# Side-chain replacements in a nanobody against an HPt domain

The target is a histidine-containing phosphotransfer (HPt) domain protein from an unclassified Mucilaginibacter. Its site is a mostly helical surface that mixes hydrophobic side chains with polar and charged ones.

Target sequence: MNANKPYDLTTIYAISDNNPEFLEKLLLVFTDAVSADIISLKAAANDNNWPEVGQLAHKIKPSLSHFGITSLTDVIRGLEHNSGTDSAYLKAMVNQLDNVMGNVLMGLKEEFPAVFK

Starting nanobody: QVQLVESGGGLVQAGGSLRLSCAASGFTDNILFTAWYRQAPGKEREWVAAIWEEDGRPRYADSVKGRFTISRDNAKNTVYLQMNSLKPEDTAVYYCNVFADSPRPSEYDYWGQGTQVTVSA

Numbering is sequential along each chain rather than by an antibody scheme. All structures and outcomes here are computed, so real binding may differ. Each variant is made from, and compared with, the best so far: the working design.

## Histidine in place of Arg59

Histidine in place of Arg59 is predicted to be far worse. In CDR2, the arginine hydrogen-bonds to the backbone of target Ile15 and lies against that residue and Asp17. The variant has no reliable pose, but histidine plausibly lacks the reach and charge this spot needs.

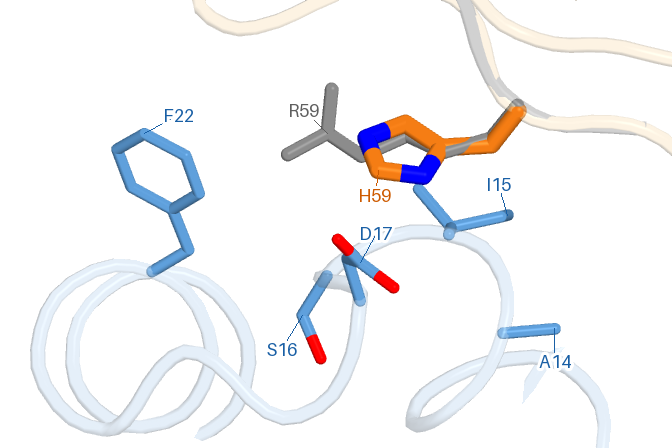
Histidine in place of Arg59, overlaid on the earlier pose near target Ile15 and Asp17, with the old side chain gray, the new orange and the target blue. Here and below, any dashes link polar atoms that lie close in one sampled model; a bond that most other predictions lack is treated as absent in the text.

## Tyrosine in place of Phe33

With tyrosine in place of Phe33, predicted binding stays about level. Either ring rests on target Ile15 and Leu26, so the extra hydroxyl seems tolerated without adding anything. This CDR1 position stays phenylalanine.

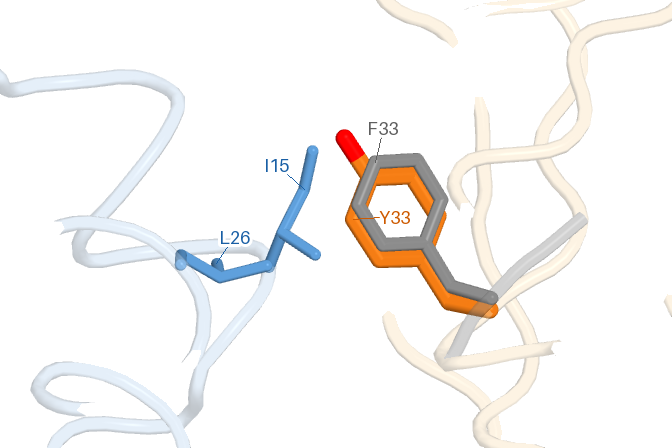
Tyrosine in place of Phe33, beside target Ile15 and Leu26.

## Alanine in place of Phe99

The variant with alanine in place of Phe99 is a weaker predicted binder. The CDR3 ring covers target Leu26, Val29 and His66. No dependable pose emerges for alanine, whose methyl group is probably too small to fill that space.

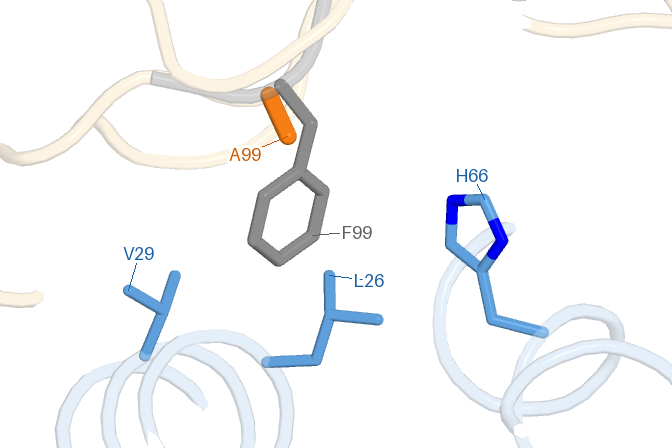
Alanine in place of Phe99, with target Leu26, Val29 and His66.

## Histidine in place of Tyr108

Calculations indicate that histidine in place of Tyr108 is roughly neutral. This CDR3 position still touches target Val29 and Ala33, though both it and binder Asp109 lose hydrogen bonds to target Ser63. Ring packing may matter more than those bonds. Tyrosine stays.

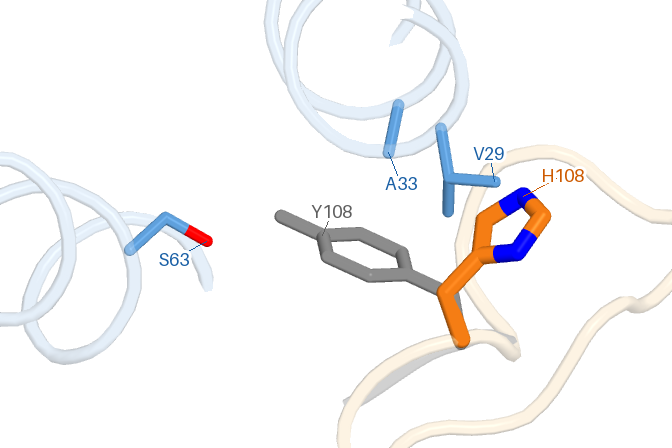
Histidine in place of Tyr108, near target Val29, Ala33 and Ser63.

## Lysine in place of Arg57

Lysine in place of Arg57 comes out better in the prediction and enters the working design. Both CDR2 side chains form a salt bridge with target Asp17, so the contacts leave the gain unexplained.

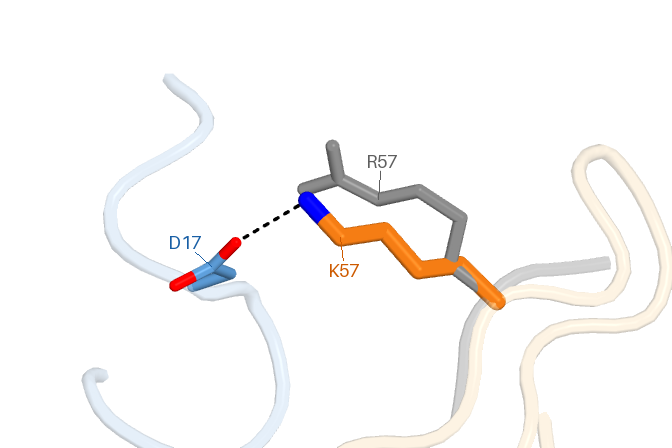
Lysine in place of Arg57, beside target Asp17.

## Isoleucine in place of Glu54, asparagine in place of Asp101

With isoleucine in place of Glu54 and asparagine in place of Asp101, predicted binding falls. In CDR2, isoleucine keeps the contact with target Phe22 but loses the salt bridge to target Lys25. In CDR3, asparagine settles against target Val29, which aspartate only grazed. Removing two negative charges may hurt, but neither replacement can be blamed alone.

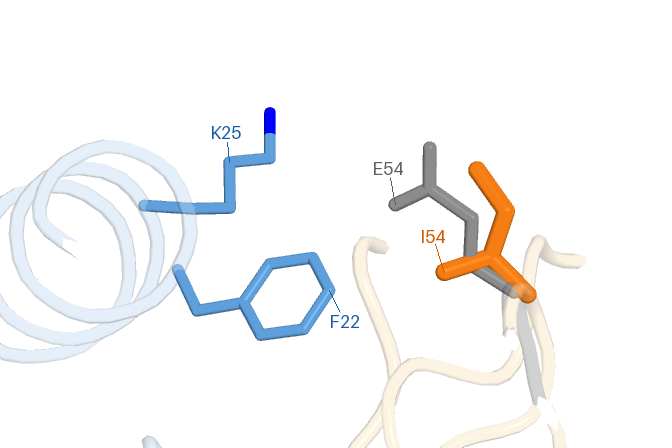
Isoleucine in place of Glu54, with target Phe22 and Lys25.

## Arginine in place of Trp52

The variant with arginine in place of Trp52 is a far stronger predicted binder and becomes the working design. The CDR2 tryptophan contacts target Ile15, Ser16, Phe22 and Leu26 and hydrogen-bonds to the Ile15 backbone. Arginine still lies along Ile15 and Phe22 but bonds to the Ser16 backbone instead.

Binder Leu32 now reaches target Phe22 and Leu26, and binder Phe33 also reaches Phe22. Binder Glu54 and Asp55 leave that ring, and Glu54 loses its bridge to target Lys25. A slimmer side chain may let CDR1 close over the hydrophobic patch.

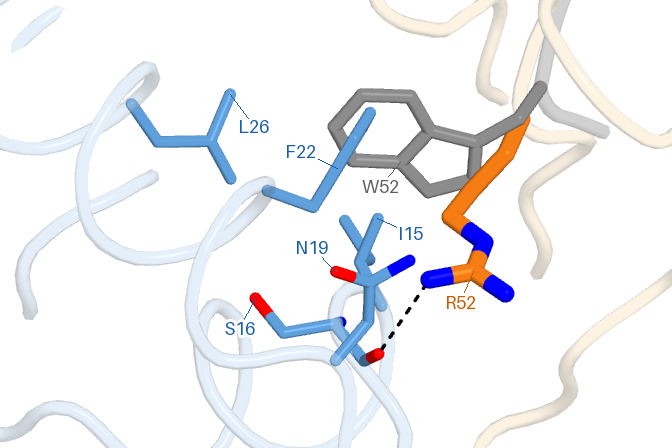
Arginine in place of Trp52, among target Ile15, Ser16, Phe22 and Leu26.

## Aspartate in place of Ser106

Calculations indicate that aspartate in place of Ser106 strongly disfavors the complex. The CDR3 serine hydrogen-bonds through its backbone to target Lys59, while aspartate hardly meets that lysine despite their opposite charges. Binder Glu44 and Asp109 also lose packing against target Thr70 and His66, respectively. The loop may sit less well in this variant.

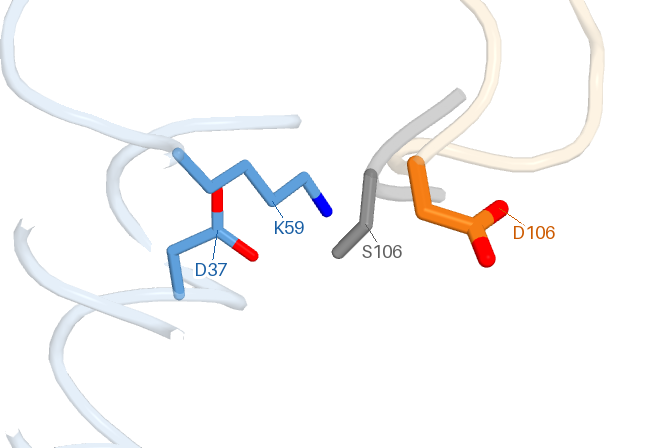
Aspartate in place of Ser106, near target Asp37 and Lys59.

## Lysine in place of Arg52

Lysine in place of Arg52 is predicted to be about equivalent. It keeps the bond to the target's Ser16 backbone and the contact with Phe22, while giving up Ile15. Either long, flexible cation seems to suit the position, and arginine stays.

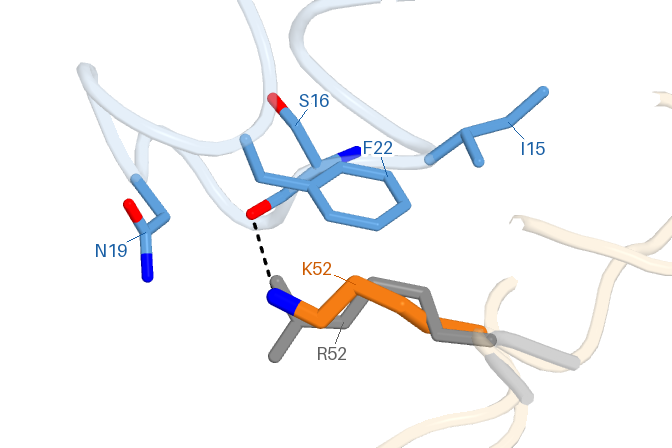
Lysine in place of Arg52, with target Ile15, Ser16 and Phe22.

## Lysine in place of Phe33

With lysine in place of Phe33, predicted binding falls sharply and no convincing pose remains. By now the ring contacts target Ile15, Phe22, Leu26 and His66. Burying a charge in such hydrophobic surroundings is probably costly.

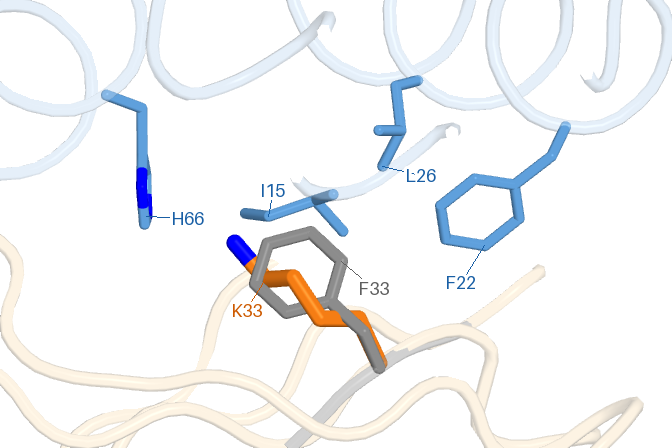
Lysine in place of Phe33, amid target Ile15, Phe22, Leu26 and His66.

## Tryptophan in place of Leu32, asparagine in place of Asp109

The variant with tryptophan in place of Leu32 and asparagine in place of Asp109 is a far weaker predicted binder. Tryptophan keeps leucine's contacts with target Phe22, Lys25 and Leu26 and adds Val29. Asparagine retains the hydrogen bonds to target Ser63 and His66 but no longer packs against the histidine.

In the framework, binder Tyr37 loses target Ser65, and binder Glu44 loses contacts with target Thr70 and Thr73. Added bulk or lost charge could be responsible, and this variant cannot separate them.

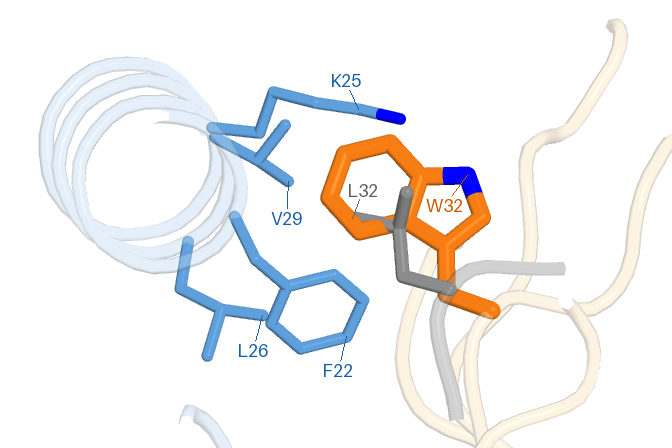
Tryptophan in place of Leu32, against target Phe22, Lys25, Leu26 and Val29.

## Asparagine in place of Arg59

Calculations indicate that asparagine in place of Arg59 strongly disfavors the complex. Arginine now forms a salt bridge with target Asp17. Asparagine still touches Asp17 and bonds to the target's Ala14 backbone, but the bridge is gone, along with some framework packing. As with histidine, a shorter, largely neutral side chain seems inadequate.

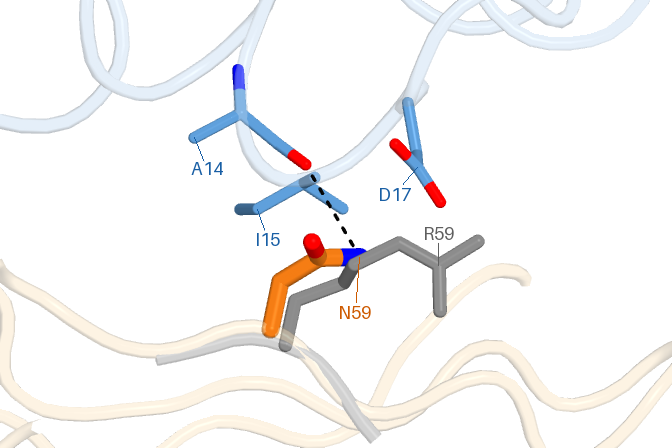
Asparagine in place of Arg59, near target Ala14, Ile15 and Asp17.

## Asparagine in place of Arg52, aspartate in place of Tyr108

Asparagine in place of Arg52, together with aspartate in place of Tyr108, is predicted to be far worse. Asparagine keeps target Phe22 but loses Ile15 and the Ser16 backbone bond. Aspartate makes no lasting contact where tyrosine met target Val29, Ala33 and Ser63. The pose shifts, and either shortened side chain could be the cause.

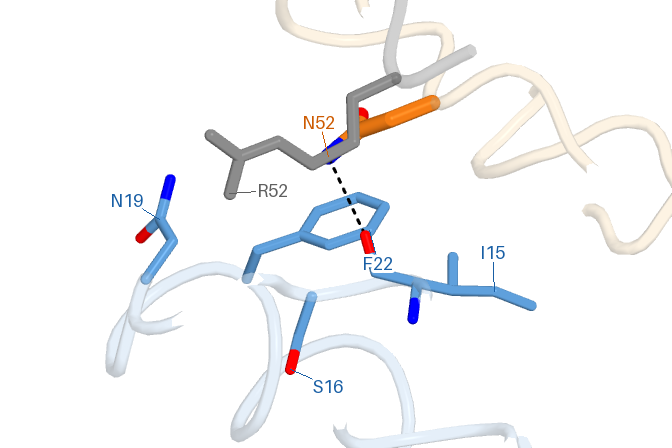
Asparagine in place of Arg52, with target Ile15, Ser16 and Phe22.

## Glycine in place of Phe33

With glycine in place of Phe33, predicted binding drops steeply and the pose is uncertain. Glycine leaves nothing to cover target Ile15, Phe22, Leu26 and His66. Taken with the tyrosine and lysine variants, this suggests a need for an aromatic ring.

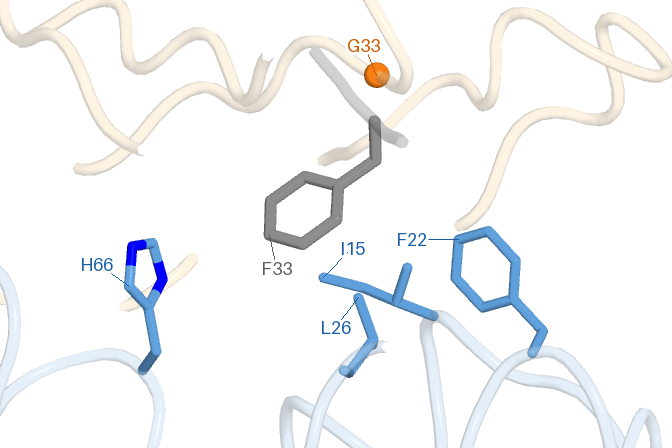
Glycine in place of Phe33, overlaid on the earlier pose with target Ile15, Phe22, Leu26 and His66.

## Glutamate in place of Ala50

The variant with glutamate in place of Ala50 is a far weaker predicted binder, with no trustworthy pose. The CDR2 alanine sits against target Ile15, where a larger, charged group probably finds neither room nor a partner.

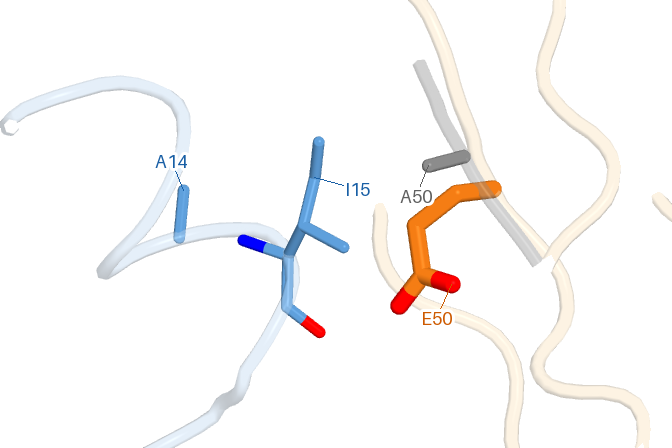
Glutamate in place of Ala50, beside target Ala14 and Ile15.

## Aspartate in place of Arg104 and of Ser106

Calculations indicate that aspartate in place of both Arg104 and Ser106 favors the complex, and the pair is kept. Position 104 makes no persistent target contact before or after. Binder Asp106 lies near the like-charged target Asp37, and binder Pro105 takes over the backbone bond to target Lys59.

Asp106 alone fares far worse against the same working design, so replacing Arg104 makes the difference in this background. Altered loop shape or charge might explain that, but the contacts do not settle it.

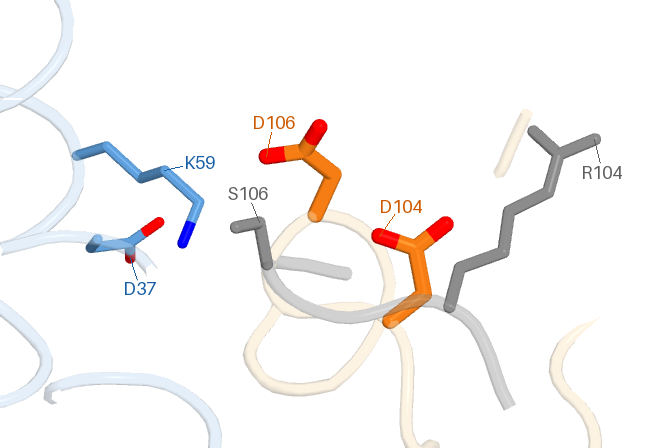
Aspartate in place of Arg104 and Ser106, with target Asp37 and Lys59.

## What this target wants from a binder

The best design carries Arg52, Lys57, Asp104 and Asp106. It has a confidently modelled interface and is predicted to bind far better than the start.

Final nanobody: QVQLVESGGGLVQAGGSLRLSCAASGFTDNILFTAWYRQAPGKEREWVAAIREEDGKPRYADSVKGRFTISRDNAKNTVYLQMNSLKPEDTAVYYCNVFADSPDPDEYDYWGQGTQVTVSA

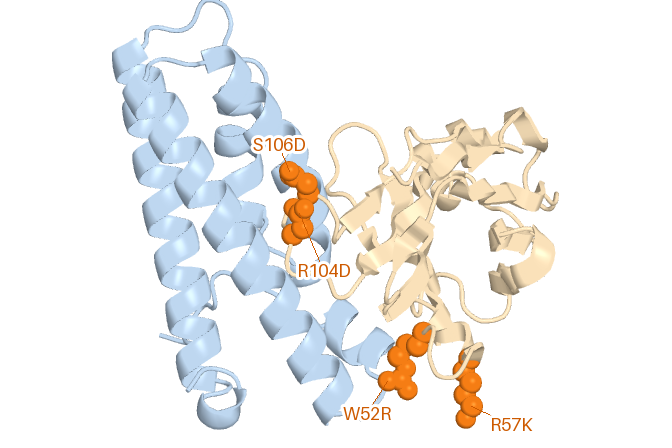
The final complex, with the target pale blue, the binder pale orange and changed side chains as orange spheres.

The predictions favor aromatic rings at binder positions 33 and 99, covering the target patch around Ile15, Phe22, Leu26, Val29 and His66. They favor arginine or lysine over tryptophan at binder position 52, arginine at 59 facing target Asp17, and lysine over arginine at 57. Binder position 108 accepts tyrosine or histidine against target Val29 and Ala33. Framework residues Tyr37, Glu44, Trp47 and Trp111 also contact the target, though none is varied here.

The predictions argue against removing the rings at binder positions 33 and 99, placing charge at 33 or 50, and shortening Arg59. They favor aspartate at 106 only alongside aspartate at 104.